The target is the thiosulfate sulfurtransferase GlpE from Psychromonas.

Target sequence: MSTFKLIEIAETKQRLQSEEAILVDTRDQQSFAADHVKGAFNLNNDTLKEFVDAVEFETPVFVVCYHGNSSKGVAQYLAEQGYEDTYSVEGGMTLWRELFPVESEAKL

Starting nanobody, numbered sequentially along the chain: QLQLVESGGGLVQAGGSLRLSCTASGSTSSMGWFRQGPGKEREFVAYILVEIGFTYYADSVKGRFTISRDNAKNTLYLQMNSLKSEDTAVYYCAASSGSGFDPDVWGKGTRVTVSS

The two are predicted to dock like this:
């Protein structure tokens, strides 16, 4: 039973605040630097090994992208690697940044 | 700067097969196919994480469609078997232009029409 679930942004935010869980952002580095959820892990080809090495399978993992295009595939991949509680976040960062504060790493 | 060129669309009878191709002008971390049917929103079809080789399919095409990639040619394929009238759509190739997994570049599309 290696599959992900769908979840809405507000519930994702609540669970990140109340549990030891991690938000994974699959967007490119520039988009992530421009805006992202505080504490999010930017998951890409360069950081995937670090993520798998550092994050235990029991940790809930919420996956976000721009609009939900890649978050389902990435969430499914992580579930098949052994992550027991994985989610694709509906609406992506496009909707998240309209609802809640985000952080920037953009150059000052 | 990354460009995607689709080909292989056409008219086919229900139950038939087609193979779509998408050639990328450079390296990609992910590639996929999306489609937009008449009067419908664009929907996900199939996706590949290029270096890992992981594939993921929409439920509506599982078992009928196969995504694959020729890494030497930077070319993505979609083998579509057992085609149904509801598969009629413009099929778009999408790819990531950097190391991220989320597609951010789109092709112009190739039309597939499945006649009953």
């Amino acid at each position: 039973m290696s599959t992900f679930k769908l979840i809405e942004i507000a519930e994702t935010k609540q669970r990140l605040q109340s549990e030891e869980a991690i938000l994974v952002d699959t967007r490119d580095q520039q988009s992530f630097a421009a805006d992202h959820v505080k504490g999010a892990f930017n998951l890409n080809n360069d950081t995937l090994k670090e993520f798998v090495d550092a994050v235990e399978f029991e940790t809930p993992v919420f996956v976000v992208c721009y609009h939900g295009n890649s978050s389902k595939g990435v969430a499914q991949y992580l579930a098949e690697q052994g992550y027991e509680d994985t989610y694709s976040v509906e609406g992506g960062m496009t909707l998240w940044r309209e609802l809640f504060p985000v952080e920037s790493e953009a150059k000052l | 700067q990354l460009q995607l060129v689709e080909s292989g669309g056409g008219l086919v009878q229900a139950g038939g097969s087609l193979r779509l191709s998408c050639t990328a002008s450079g390296s990609t971390s992910s590639m996929g196919w999306f489609r937009q049917g008449p009067g419908k929103e664009r929907e996900f079809v199939a996706y590949i994480l290029v270096e890992i080789g992981f594939t993921y399919y929409a439920d509506s095409v599982k078992g009928r469609f196969t995504i694959s990639r020729d890494n030497a040619k930077n070319t993505l394929y979609l083998q579509m078997n057992s085609l149904k009238s509801e598969d009629t759509a413009v099929y778009y190739c999408a790819a990531s232009s950097g190391s991220g997994f989320d597609p951010d570049v789109w092709g112009k599309g190739t039309r597939v029409t499945v006649s009953s």

All structures are computed, and each mutation's effect is inferred from the predicted interface rather than measured.

The first design adds I52S and F101L to the starting nanobody, the initial template, and predicted binding is much weaker. In the template, I52 rests against target L48 and Y77, while F101 sits among target L43, N44, N45 and V74 and forms a backbone hydrogen bond with target T26. Both mutations remove nonpolar surface, but the variant has no reliable placement and their effects cannot be separated.

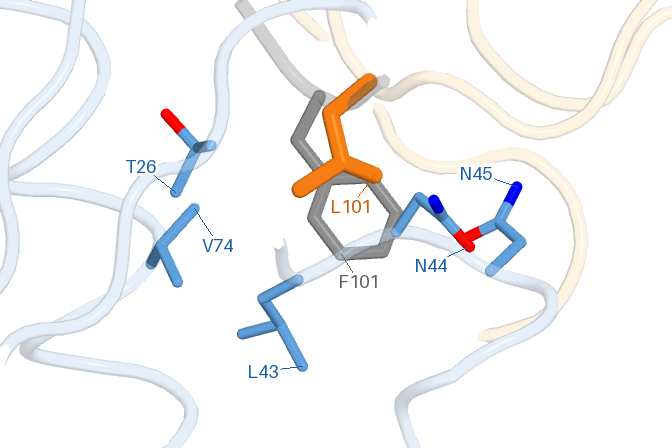
F101L near target T26, L43, N44, N45 and V74, with the old side chain gray, the new one orange and target residues blue. The close-ups each come from a single predicted structure, whose polar contacts are dashed; some don't hold up in repeat predictions, and the text doesn't count them.

With F54I alone, the nanobody is expected to be a much weaker binder. The template's F54 lies against Q76, Y77 and E80 on a target helix. The variant's position is uncertain, but a smaller, branched side chain plausibly covers this surface less well than a flat ring.

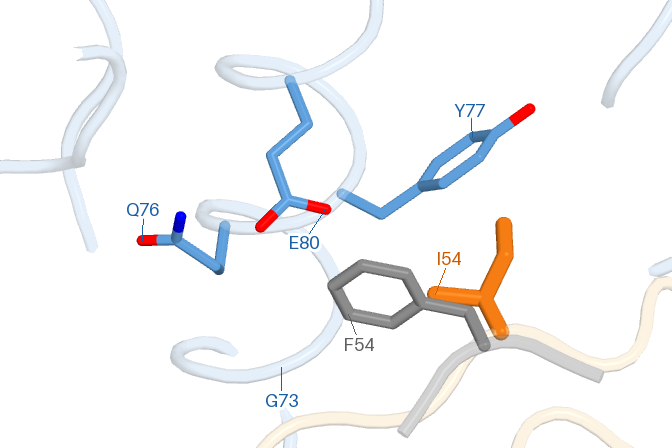
F54I beside target G73, Q76, Y77 and E80.

S99L makes predicted binding far weaker. S99 pairs its backbone with that of target N45, and no dependable complex emerges with leucine. Leucine has the same backbone groups, so the difficulty may be its bulk where the chains approach closely.

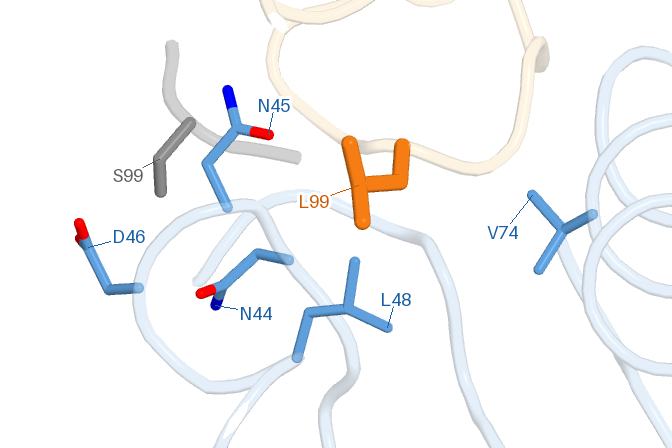
S99L laid onto the template's pose, near target N44, N45, D46, L48 and V74.

For F101K, predicted binding is much weaker. The ring that lay against target L43 and V74 becomes a flexible, charged chain, and the binder cannot be placed with confidence. Burying a charge in this largely nonpolar site is probably costly.

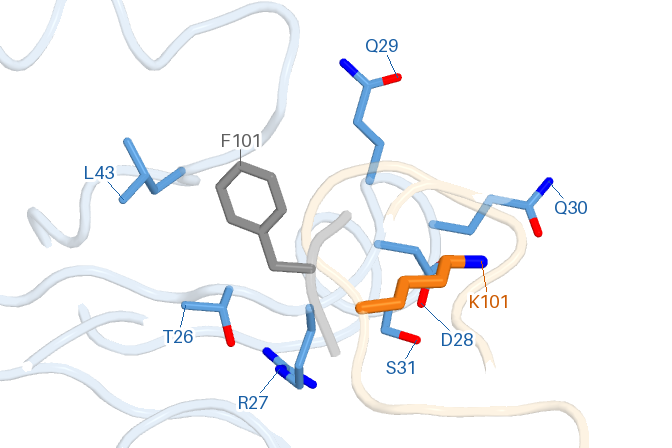
F101K laid onto the template's pose, with target T26 through S31 and L43.

The F54R design is expected to be a far weaker binder. Arginine could in principle pair with target E80, but no trustworthy arrangement is found. Losing the aromatic contact with target Q76 and Y77 likely outweighs that attraction.

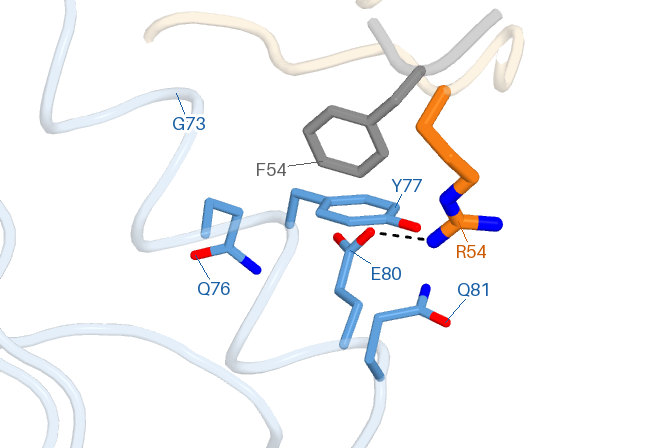
F54R beside target G73, Q76, Y77, E80 and Q81.

Combining I52D with F101L leaves predicted binding much weaker. Aspartate brings a charge to the position that touched target L48 and Y77, and leucine offers less surface than phenylalanine to target L43 and V74. Either could be responsible, and the complex is too uncertain to assign new contacts.

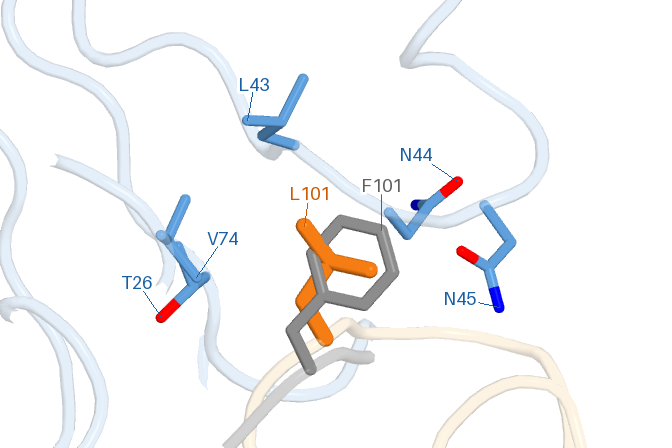
F101L among target T26, L43, N44, N45 and V74.

When F54R is paired with D104N, predicted binding is weaker than for the template. R54 trades the ring's contacts along the helix for a salt bridge to target E80, and binder Y47 loses touch with target G73. D104 had placed a negative charge near target D28, whereas the neutral N104 rests against that residue and hydrogen bonds to it. The setback is smaller than with F54R alone, suggesting that relief of this repulsion helps.

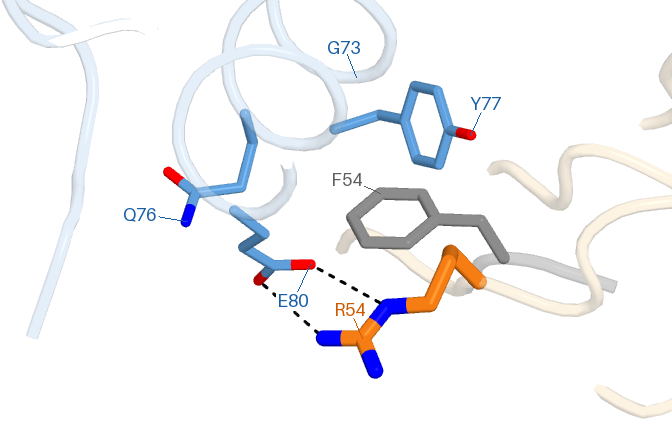
F54R with target G73, Q76, Y77 and E80.

A design carrying S30W and I52S is expected to be a weaker binder. Position 30, previously without a steady partner, now reaches target S70, but S52 gives up target L48 and only grazes Y77. Among other shifts, binder Y47 gains a hydrogen bond to the backbone of target S70, while binder S29 and D102 lose theirs to target N45 and T26, respectively. The added contacts apparently do not cover the losses.

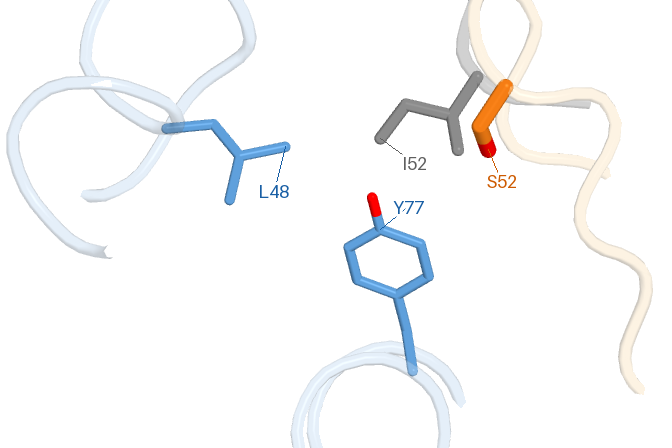
I52S next to target L48 and Y77.

I52W together with F101Y gives weaker predicted binding. W52 still meets target L48 and Y77. Y101 keeps the phenylalanine's contacts and adds hydrogen bonds to target N44 and N45, and binder E51 comes to rest against N45 too. These contacts do not explain the decline.

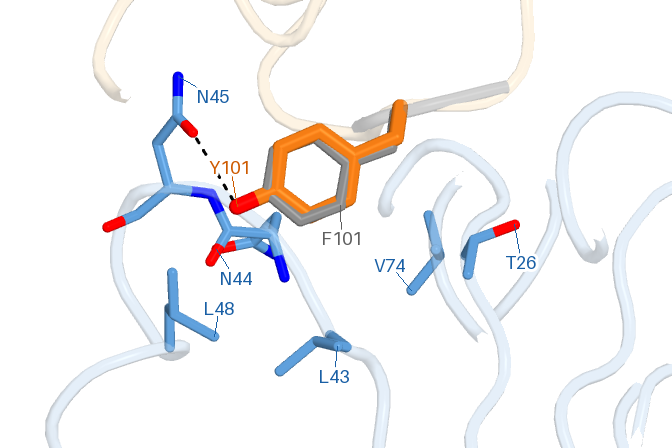
F101Y among target T26, L43, N44, N45, L48 and V74.

The design with S99M and F101K is expected to be a far weaker binder. The pair enlarges the residue whose backbone meets target N45 and puts a charge in place of the ring beside target L43 and V74. The binder's position is uncertain, as it is for S99L and F101K separately.

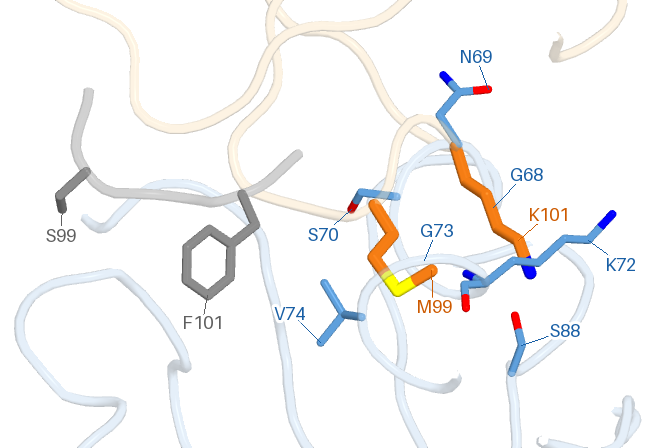
F101K and S99M laid onto the template's pose, with target N69, S70, K72, G73 and V74.

With I52L and D104R, predicted binding is much stronger. L52 preserves the nonpolar contact with target L48 and Y77. Where D104 faced a like charge, R104 forms a salt bridge with target D28, hydrogen bonds to target S31 and lies along target Y66. Binder F44 and S99 also gain contact with target N69 and N45, respectively. The charge reversal is the more conspicuous change and agrees with the D104N result, although this design does not isolate it. Both mutations are carried into the new template.

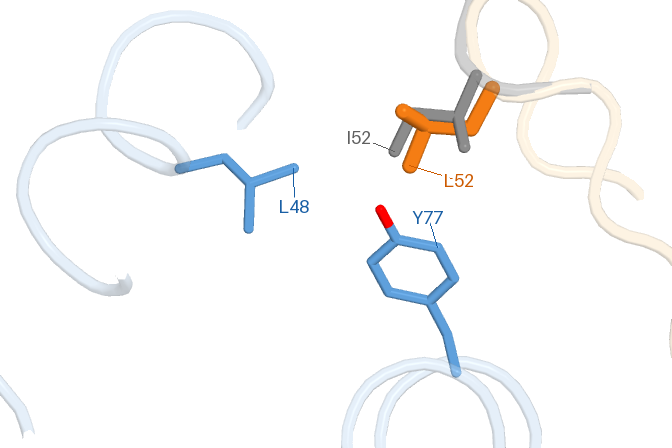
I52L next to target L48 and Y77.

S29G and G100S, added to this template, yield what is expected to be a stronger binder. G29 gives up the serine's hydrogen bond to target N45, and binder E51 exchanges its own bond to N45 for simple contact. G100 only brushed target T26 and N44, whereas S100 hydrogen bonds to the backbone of target T26 and D28 and sits against D28. Binder D102 also settles against target T26 and R27. Better anchoring on this target loop may explain the gain, though the mutations are tested only as a pair. This design becomes the template.

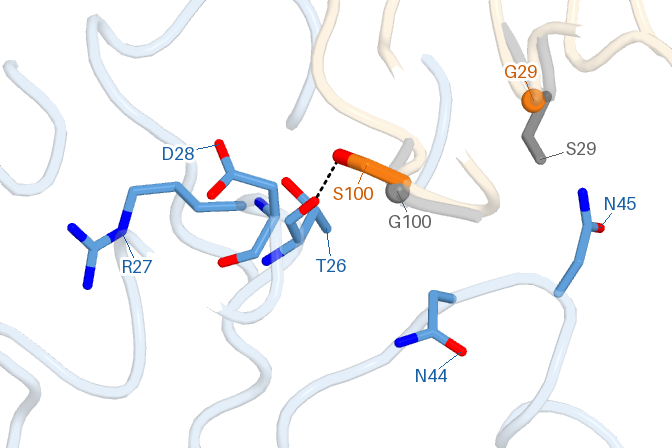
G100S and S29G with target T26, R27, D28, N44 and N45.

F101W makes predicted binding stronger. Tryptophan retains the backbone bond to target T26 and the contacts with target L43, N44 and V74. It also extends to target L48 and Y77 and hydrogen bonds to N45, while binder Y47 reaches target V74 and binder E51 regains its bond to target N45. The larger ring appears to fill the site more completely, and W101 joins the template.

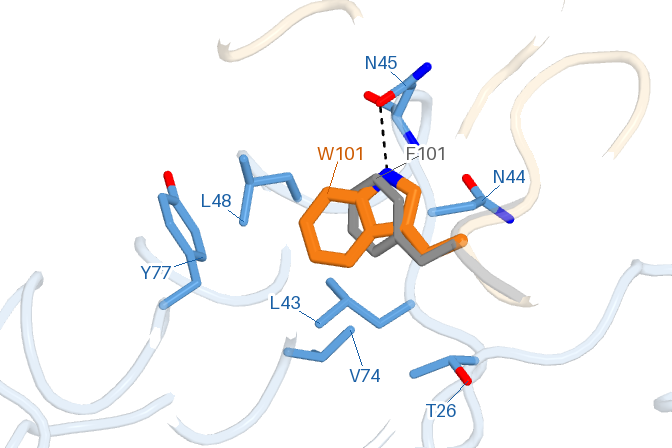
F101W among target T26, L43, N44, N45, L48, V74 and Y77.

The design with F54I and W101V is expected to be a much weaker binder. Small branched side chains replace both rings that contact target Y77, and no reliable placement remains. This is consistent with the earlier losses on removing either aromatic residue.

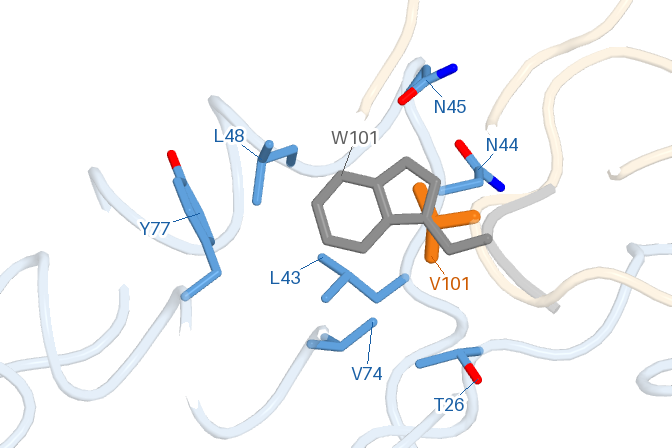
W101V among target T26, L43, N44, N45, L48, V74 and Y77.

After L49K and S100R, predicted binding is far weaker. The template's L49 touches target Y77, and S100 bonds to the backbone of target T26 and D28. Long, charged side chains may fit poorly at either site, but the variant's contacts cannot be established.

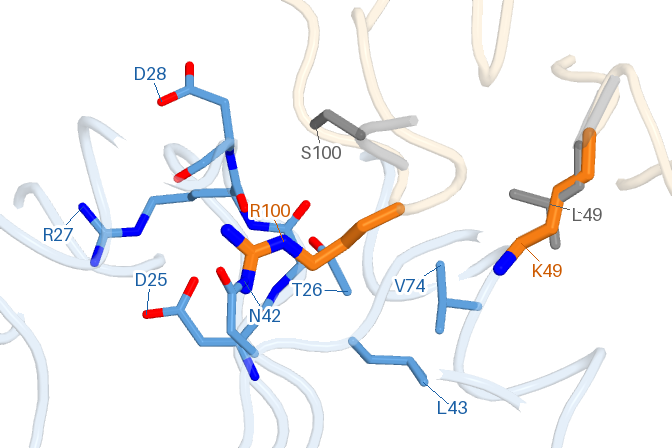
S100R and L49K laid onto the template's pose, with target D25 through D28, N42, L43 and V74.

P103Q results in much weaker predicted binding. P103 only skims target S70, and glutamine finds no steady partner. The binder shifts, losing the packing of its Y47 against target V74 and its S99 against target N45, along with the hydrogen bond from its E51 to N45. Proline probably matters by holding the binding loop in shape.

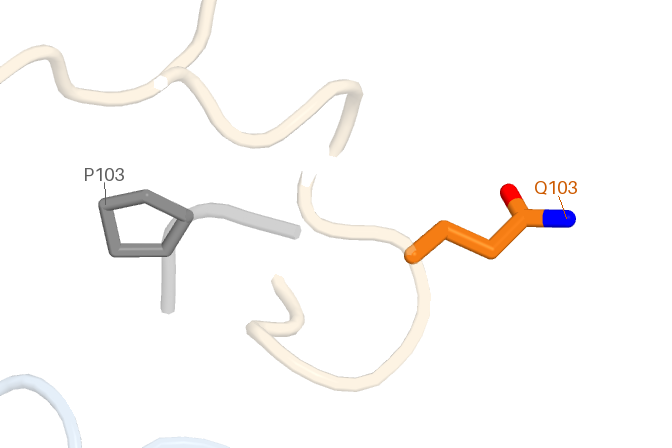
P103Q with the template laid onto the new pose, and no target residue near enough to draw.

Introducing Y56P and R104Y gives what is expected to be a far weaker binder. P56 keeps target G73 and Q76 but no longer reaches F4 or K72, and Y104 holds none of the arginine's contacts with target D28, S31 and Y66. Binder Y47 also leaves the target helix, although binder F34 and F44 gain contacts there. Either mutation could drive the loss.

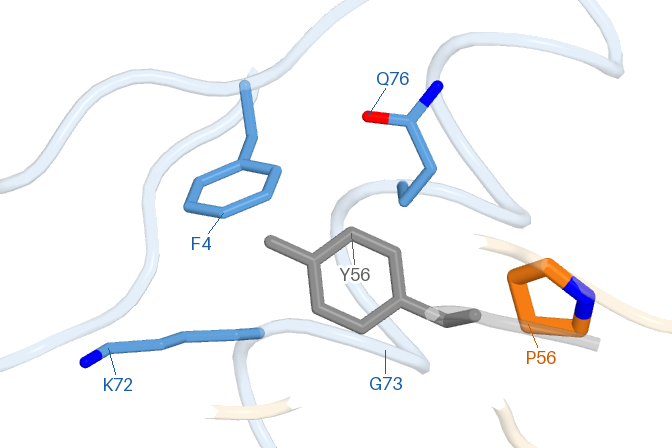
Y56P beside target F4, K72, G73 and Q76.

With R104I, predicted binding is essentially unchanged. Isoleucine loses the salt bridge to target D28 and the hydrogen bond to target S31 but stays against target Y66, and binder F44 gains contact with target N69. The salt bridge thus seems dispensable, and the earlier gain may owe more to removing aspartate and covering Y66. The template keeps R104.

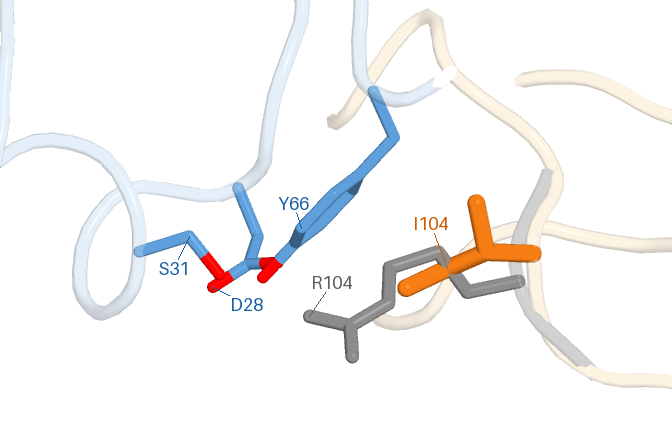
R104I beside target D28, S31 and Y66.

The best design overall carries S29G, I52L, G100S, F101W and D104R. Its interface is modelled with confidence, and its predicted binding is much stronger than that of the starting nanobody.

Final sequence: QLQLVESGGGLVQAGGSLRLSCTASGSTGSMGWFRQGPGKEREFVAYILVELGFTYYADSVKGRFTISRDNAKNTLYLQMNSLKSEDTAVYYCAASSGSSWDPRVWGKGTRVTVSS

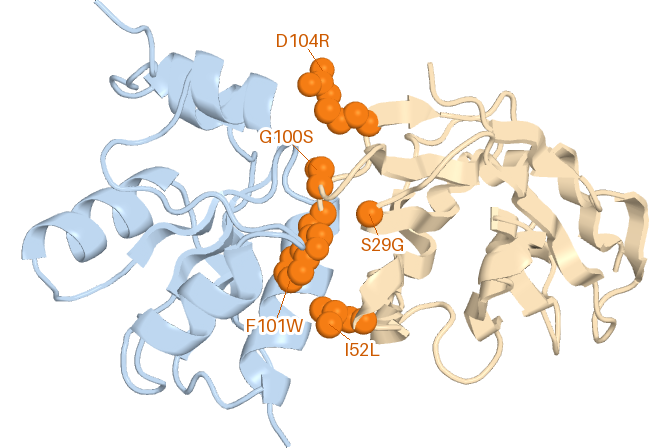
The whole final complex, with the target pale blue, the binder pale orange and side chains that differ from the start as orange spheres.

The predictions favor a large aromatic residue at binder position 101, between target L43, L48, V74 and Y77, with tryptophan the best of those tried. Around it they favor a closely fitting loop: a small serine at 99 against target N45, serine at 100 and aspartate at 102 bonding to the target backbone, and proline at 103. Position 104 does well with arginine or isoleucine against target Y66. Along the target helix from N69 to E80, they favor nonpolar and aromatic side chains, here binder F34, Y47, L49, L52, F54 and Y56. The predictions disfavor a negative charge near target D28, a bulky residue at binder position 99, and loss of the proline at 103 or the rings at 54 and 101. On the less direct evidence of paired mutations, they also disfavor polar or charged replacements at 49 and 52.